# A nanobody on the helices and strands of ribosomal protein S6

The nanobody covers a surface of 30S ribosomal protein S6, from a Chloroflexota bacterium, where helices lie beside beta strands and their connecting loops. The helices present aromatic side chains mixed with charged ones, while the strands contribute mostly hydrophobic residues.

Target sequence: MAQKIYKLCLIRGYTEAYYQLTEAEKKQLWERVGSAIDKAGAKMATPYYNCRWSNDQYLIFFTMEYPNIEAAMIDTAGVEEAQLFRYLVTETILGVEAATMPA

Starting nanobody (VHH): QVQLVESGGGLVQAGGSLRLSCAASGFTSLILNVAWYRQAPGKEREWVAAIEVLSGNTRYADSVKGRFTISRDNAKNTVYLQMNSLKPEDTAVYYCNVETLGSGYRMDFYWGQGTQVTVSA

Predicted structure:
């Protein structure tokens, strides 16, 4: 039974390197990232939440849903190949739906 | 309808000051960054300053640090660039840029029409 994977995404902000990109380079970056997410079959499971008011580190959080762990690994590999982490400071936590009492 | 309207440009003597404004309206997506860019004749458009909207954090190109200040008035949804100690090399068309994050990781970029700043010796 394939188990859905949920990724909590926390965004802290952009790096200095991001602000040095030209318009064309920014467009290319986000196209590569979007393509990686699409290939993984990921979908947004929540809206974006503004959390800046409740902590010292993060601006927004949201969650992604994947059909299985392989899809989540494809997403991670794809956004790393796109060099997302050079330009955006994020943290992620993967999880599964909490188990309820066994049948 | 999305609109970005820049204003405040003009002619000023070296050492003078100008305050640029970028008024944004009609946005339905989350605005993450507002930035100022400039383009001098015969040169590529270059980044000048940015403000990260949710945190209020500001960043500046080395060429303008200490002279320019970017700020935001949340109530009016307007971003300002205060330019002090202006030099002839600051002469350019200044552009406002807004970056938004829409549903499905859609990053969109919006540009104003530009406002001319001319600094005479």
């Amino acid at each position: 039974m394939a188990q859905k994977i949920y990724k909590l995404c926390l965004i802290r902000g952009y790096t200095e390197a991001y602000y040095q990109l030209t318009e064309a380079e920014k467009k290319q970056l986000w196209e590569r990232v979007g393509s990686a997410i699409d290939k993984a079959g990921a979908k947004m499971a929540t809206p974006y939440y503004n959390c800046r008011w409740s902590n010292d580190q993060y601006l927004i959080f949201f969650t992604m849903e994947y059909p299985n762990i392989e899809a989540a690994m494809i997403d991670t590999a794809g956004v790393e190949e796109a060099q997302l982490f050079r330009y955006l400071v994020t943290e992620t936590i993967l999880g599964v739906e909490a188990a309820t009492m066994p049948a | 309808q999305v609109q970005l309207v820049e204003s405040g440009g003009g002619l000023v003597q070296a050492g003078g000051s100008l305050r640029l404004s970028c008024a944004a309206s009609g946005f339905t997506s989350l605005i993450l960054n507002v930035a100022w860019y400039r383009q001098a004749p015969g040169k590529e458009r270059e980044w000048v300053a940015a403000i990260e909207v949710l945190s209020g954090n500001t960043r500046y190109a080395d060429s303008v640090k200490g002279r320019f200040t970017i700020s935001r008035d949340n109530a009016k949804n307007t971003v300002y660039l205060q330019m002090n100690s202006l030099k002839p090399e600051d002469t350019a068309v200044y552009y406002c840029n807004v970056e938004t994050l829409g549903s499905g990781y859609r990053m969109d970029f919006y540009w104003g029409q530009g406002t001319q700043v001319t600094v005479s010796a």

Every structure and binding outcome here is computed, not measured. Residues are numbered sequentially along each chain, not by an antibody scheme. Mutations are always in the nanobody, whose binding loops are CDR1, CDR2 and CDR3. Each trial is built on and compared with the best design so far, called the reference.

## CDR3 across the helices and strands

Trial 1 combines E99->W and Y105->W. In the starting design, E99 rests against target Y18, hydrogen-bonds to it and forms a salt bridge with target K26, while Y105 lies against target I37 and F62. Predicted binding is much weaker. The variant cannot be placed reliably on the target, so there are no new contacts to interpret. Losing the glutamate's polar partners is a plausible cost, but either tryptophan could contribute.

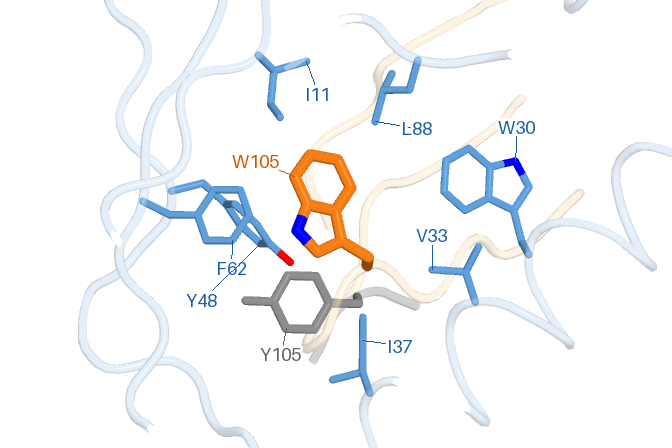
Y105->W, with the old side chain in gray, the new one in orange and target residues, including W30, I37 and F62, in blue. The close-ups each come from a single predicted structure, whose polar contacts are dashed; the discussion ignores those that don't recur across predictions.

Trial 2 makes L101->Y, at a leucine that touches target Y48. The modelled interaction is about as strong as before, and the starting design remains the reference. The tyrosine keeps that contact and reaches target I60, while binder R106 gains contact with target G34. There seems to be room for a ring here, but touching more of the target brings no clear benefit.

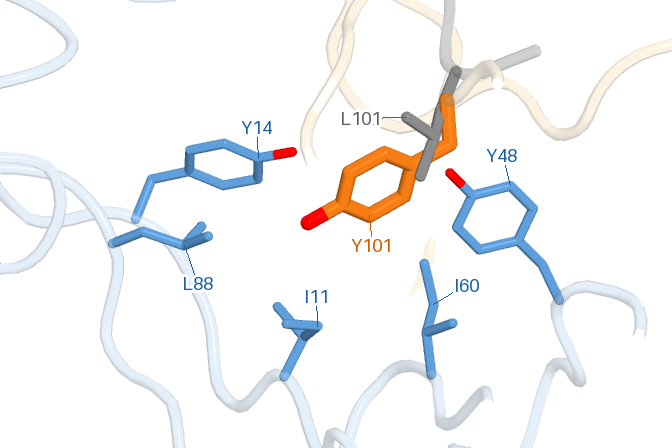
L101->Y among target Y14, Y48 and I60.

## CDR1 and the target's tyrosines

In trial 3, L32->A shortens a side chain that leans on target Y14. This mutation is predicted to strengthen binding, and the variant becomes the reference. Alanine still touches target Y14, and now binder E52 does too. Binder Y105 gains a hydrogen bond to target T90, and binder R106 meets target G34. The smaller residue may let the surrounding loops settle more closely onto the target.

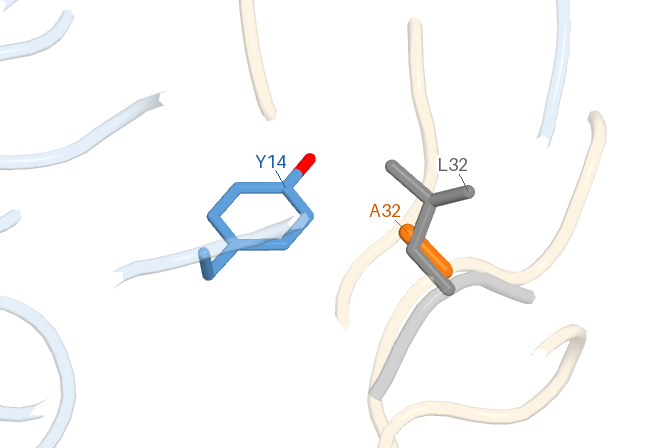
L32->A beside target Y14.

Trial 4 pairs N33->S with R106->Q in CDR3. N33 contacts target Y14 and Y19, hydrogen-bonding to the latter. R106 lies on target G34, hydrogen-bonds to its backbone and forms a salt bridge with target D38. The variant is expected to be a much weaker binder. S33 only grazes target Y14, Q106 hardly reaches target G34, and framework Y37 loses its hydrogen bond to target K26. Both replacements are polar, but they probably lack the reach, and at 106 the charge, to serve the original partners.

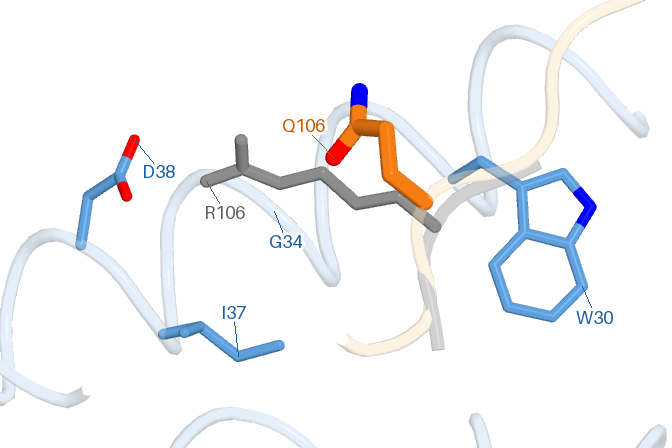
R106->Q with target W30, G34, I37 and D38.

## CDR2 and the strand around target L59

Trial 5 tests L54->K, where the leucine sits against target N50, L59 and I60. The modelled interaction gets much weaker. The lysine finds a salt bridge with target D56 and hydrogen bonds to target S54 and nearby backbone, but the nanobody shifts. Binder E52 leaves target Y14 and L59, and binder R59 loses its salt bridge with target E16. The new polar contacts apparently fail to repay the disruption elsewhere.

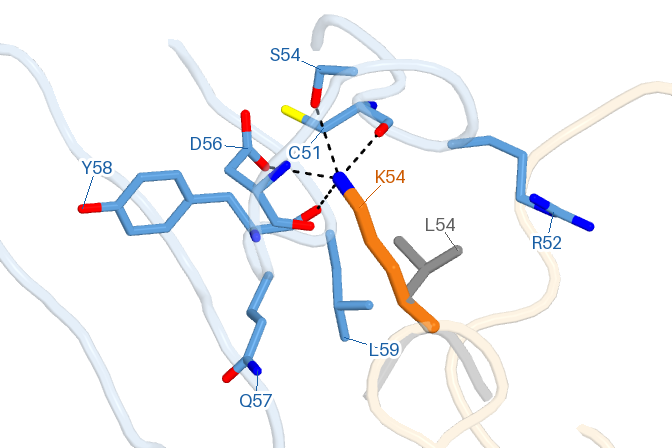
L54->K near target C51, D56, Y58 and L59, with the old binder superimposed on the new pose.

Trial 6 brings together S55->K and, in CDR3, F109->W. S55 brushes target R52 and L59, and F109 rests on target K26 and W30. The result is far inferior by the score. K55 puts a positive charge beside target R52, which suggests repulsion. W109 contacts target K26, K27 and W30, but binder N33 loses its packing against target Y19, and Y105 its hydrogen bond to target T90. The charge, the larger ring or both may be responsible.

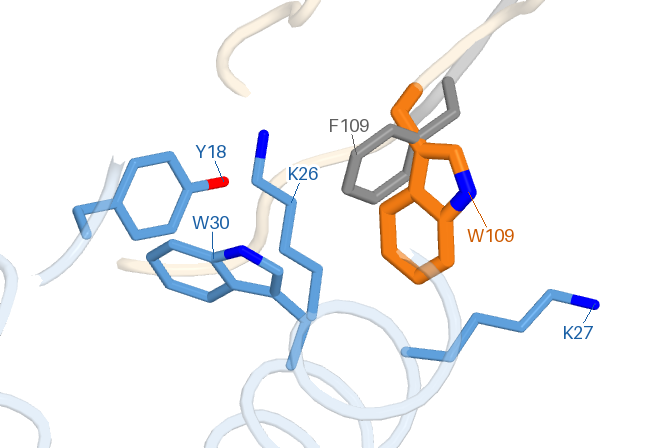
F109->W alongside target Y18, K26, K27 and W30.

## The CDR3 tip near target M44 and Y48

Trial 7 introduces G104->L and Y105->L. G104 makes a backbone hydrogen bond to target Y48. Y105 reaches among target C9, I11, F62, L84 and L88 and hydrogen-bonds to target T90. Predicted binding is stronger, and both leucines join A32 in the reference. L104 covers target I37, A42, K43, M44 and M64, while L105 touches target I37 and F62 and now supplies the backbone bond to Y48. The loop may fit this largely hydrophobic patch better with neighboring leucines than with one deep aromatic ring, though neither mutation can be credited alone.

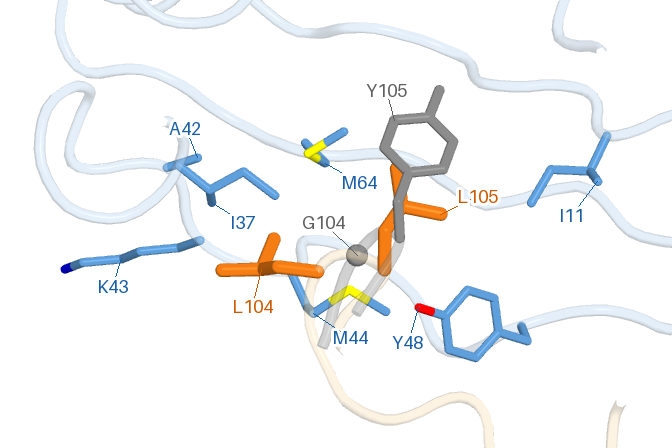
G104->L and Y105->L against target I37, M44, Y48 and M64.

Trial 8 changes the preceding residues with G102->Q and S103->P. G102 has a backbone hydrogen bond to target Y48, and S103 only skims target M44 and Y48. The modelled interaction gets stronger, so both mutations are carried forward. Q102 keeps the backbone bond, and P103 settles against target M44. Binder L104 gives up target A42 but gains its own backbone bond to target Y48. Proline restricts backbone motion and might favor this loop shape, although its effect is not separated from the glutamine's.

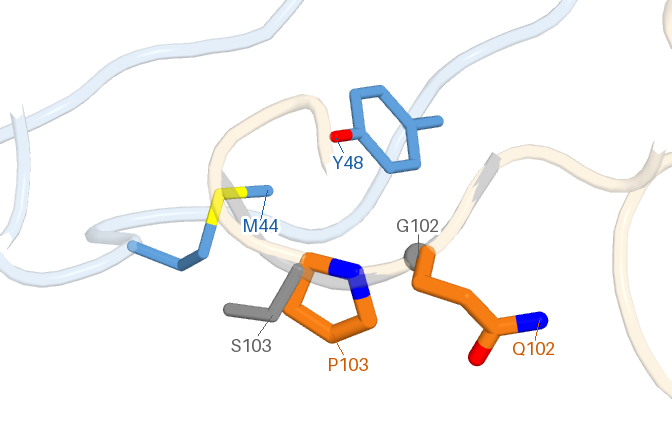
G102->Q and S103->P next to target M44 and Y48.

## The helical face around target K26 and W30

Trial 9 makes E99->W alone, replacing the glutamate that hydrogen-bonds to target Y18 and pairs with target K26. The mutation is predicted to weaken binding greatly. Tryptophan touches K26 but preserves neither polar interaction, and binder L30, A32 and E52 lose contacts with target I60, Y14 and L59, respectively. With the mutation isolated, the inference is firmer than in trial 1: this site appears to suit a carboxylate much better than a bulky neutral ring.

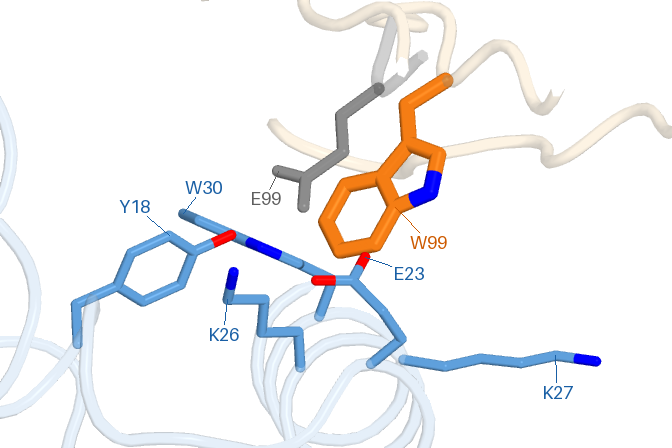
E99->W with target Y18, E23, K26 and W30.

In trial 10 the mutations are M107->E and F109->Q. M107 lies against target Y14 and W30, and F109 against target K26, K27 and W30. Predicted binding is far weaker. No dependable arrangement of the complex emerges, so the explanation rests on general chemistry. Aromatic rings and the hydrocarbon stems of lysines offer a nonpolar surface, which glutamate and glutamine probably cover poorly.

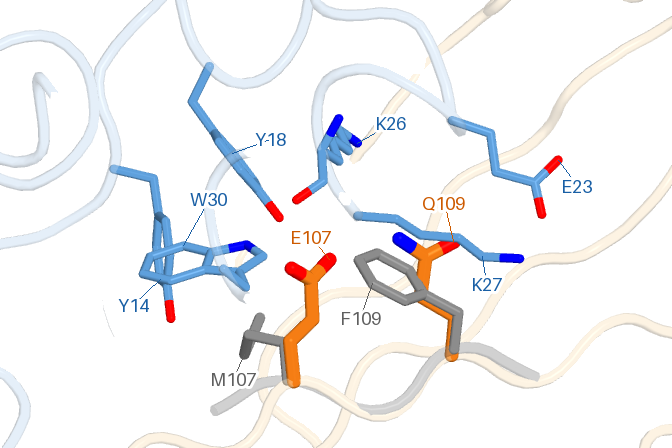
M107->E and F109->Q near target Y14, K26, K27 and W30, with the variant superimposed on the reference pose.

## The patch around target I37 and F62

Trial 11 applies L101->A and L104->A. L101 touches target Y48, while L104 spans target I37, K43, M44 and M64 and bonds through its backbone to Y48. Predicted binding is essentially unchanged, and the reference keeps its leucines. A101 still meets target Y48, whereas A104 retains only target I37. The contacts do not explain why this costs so little, but the result cautions against attributing the gain in trial 7 to the bulk of L104.

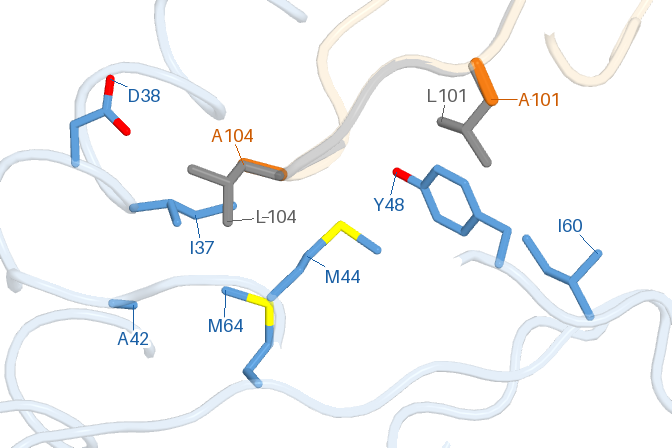
L101->A and L104->A among target I37, M44, Y48 and M64.

Trial 12 couples E52->L in CDR2 with L105->F. E52 contacts target G13, Y14 and L59 and hydrogen-bonds to the Y14 backbone. L105 touches target I37 and F62, with a backbone bond to target Y48. By the score, this variant is far inferior. F105 keeps those contacts and extends to target I11, W30, V33 and L88, but L52 cannot make the glutamate's hydrogen bond. CDR1 also loses contacts, including the bond from binder N33 to target Y19. Either the missing carboxylate or the added bulk could be unsettling that loop.

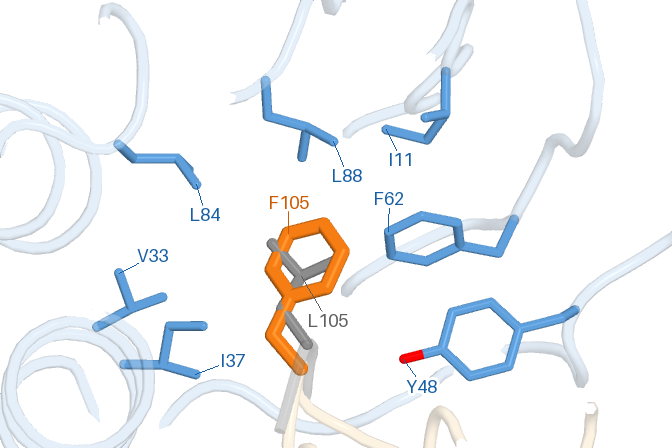
L105->F surrounded by target I11, V33, I37, F62 and L88.

Trial 13 makes L105->E and F109->I, replacing the leucine on target I37 and F62 and the ring on target K26, K27 and W30. The design is expected to be a far weaker binder. E105 makes only glancing contact with target W30 and I37 and lacks the backbone bond to target Y48. I109 holds on to target K26 alone. A charge is probably unwelcome in the hydrophobic patch, and isoleucine covers less of the helix than phenylalanine does.

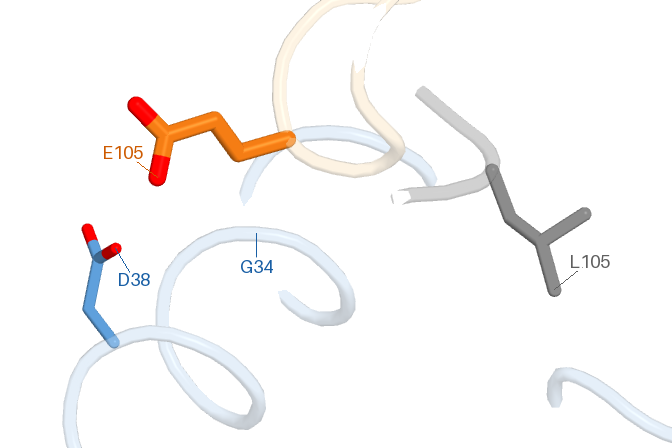
L105->E near target G34 and D38, with the old binder superimposed on the new pose.

Trial 14 tests L104->W with F109->Y. L104 lies across target I37, K43, M44 and M64, and F109 again starts on target K26, K27 and W30. Together they are predicted to weaken binding sharply. W104 keeps the leucine's partners and adds target A42, while Y109 exchanges packing against target W30 for a hydrogen bond to it. Binder L105 loses target I37, and binder L30 loses target I60. The larger side chains may displace their neighbors, though the contacts do not clearly account for so large a drop.

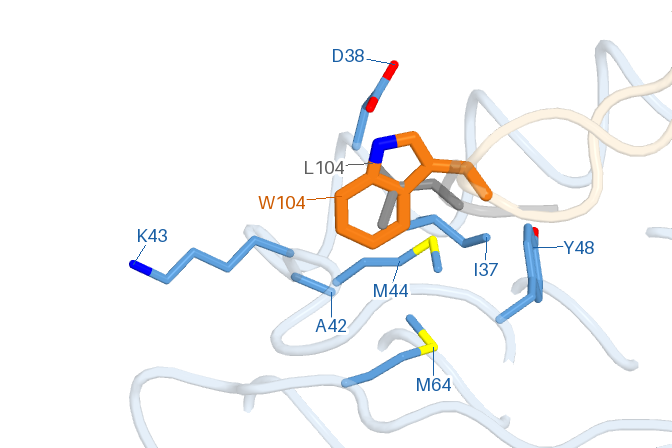
L104->W over target I37, A42, K43, M44 and M64.

Trial 15 combines P103->T and L105->W. The proline touches target M44, and the leucine touches target I37 and F62. The modelled interaction becomes much weaker. T103 still meets M44, and W105 keeps the backbone bond to target Y48 while reaching as far as target C9, I11, L88 and T90. Lost contacts therefore offer no explanation. Strain from fitting the large ring, or a looser loop without proline, are possible causes.

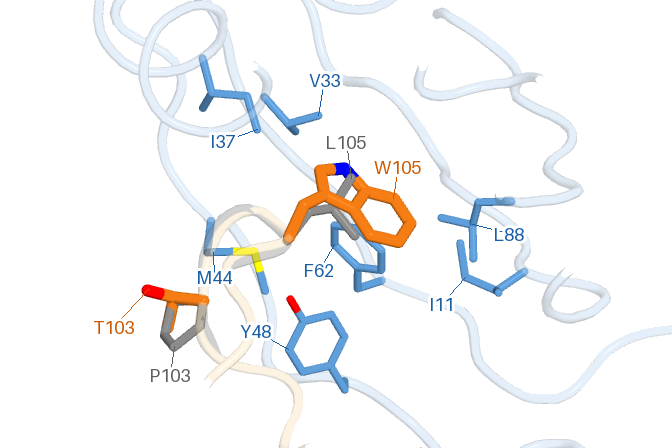
P103->T and L105->W with target I11, I37, M44, Y48 and F62.

## CDR1 and CDR2 around target Y14

Trial 16 pairs N33->W with E52->L. N33 touches target Y14 and hydrogen-bonds to target Y19, while E52 lies along target G13, Y14 and L59 and bonds to the Y14 backbone. Predicted binding is much weaker. W33 contacts target Y14, Y18, Y19 and K26, and L52 touches only Y14, with neither keeping the original hydrogen bond. Binder A32 also loses target Y14, and binder R59 loses its bond to that residue's backbone. Nonpolar bulk seems a poor substitute for this polar network.

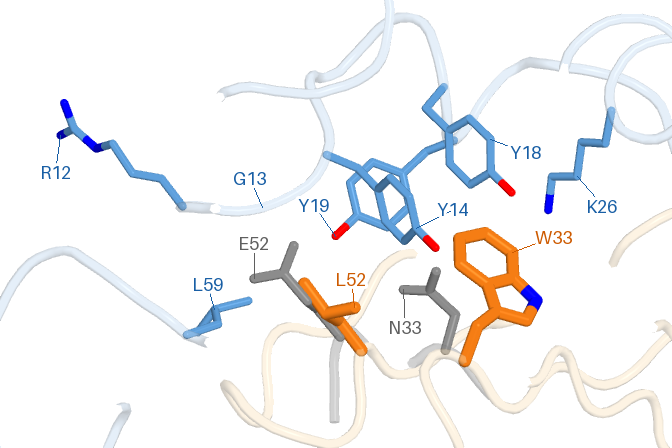
N33->W and E52->L around target Y14, Y18, Y19 and L59.

## The whole interface

The best design overall comes from trial 8 and carries L32->A, G102->Q, S103->P, G104->L and Y105->L. Its predicted binding is far stronger than that of the starting nanobody, and its interface is modelled with confidence.

Final nanobody: QVQLVESGGGLVQAGGSLRLSCAASGFTSLIANVAWYRQAPGKEREWVAAIEVLSGNTRYADSVKGRFTISRDNAKNTVYLQMNSLKPEDTAVYYCNVETLQPLLRMDFYWGQGTQVTVSA

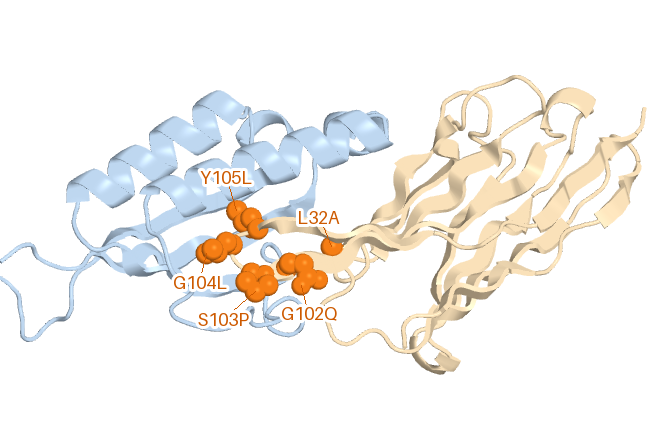
The final complex, with the target in pale blue, the binder in pale orange and the side chains that differ from the start as orange spheres.

Around the target's tyrosines, the predictions favor well-placed polar side chains: binder E99 for target Y18 and K26, binder N33 for target Y19, and binder E52 for the backbone of target Y14. Farther along, binder R106 pairs with target D38. Of these, only E99 is tested alone. Single mutations also support a small alanine at binder position 32 and leucine over lysine at 54.

On the nonpolar surfaces, the predictions favor hydrophobic residues of fitting size: binder L105 against target I37 and F62, P103 against target M44, and M107 and F109 around target W30, with the CDR3 backbone hydrogen-bonded to target Y48. Binder positions 101 and 104 are more forgiving, since they accept alanine together.

The predictions disfavor tryptophan at binder position 99. On the less direct evidence of paired mutations, they also argue against aromatic or acidic residues at 105, a charge at 107, replacing F109, and a positive charge at 55 beside target R52. The favored designs cover the hydrophobic patch while keeping the polar contacts intact, and a larger side chain that touches more of the target is no assurance of stronger predicted binding.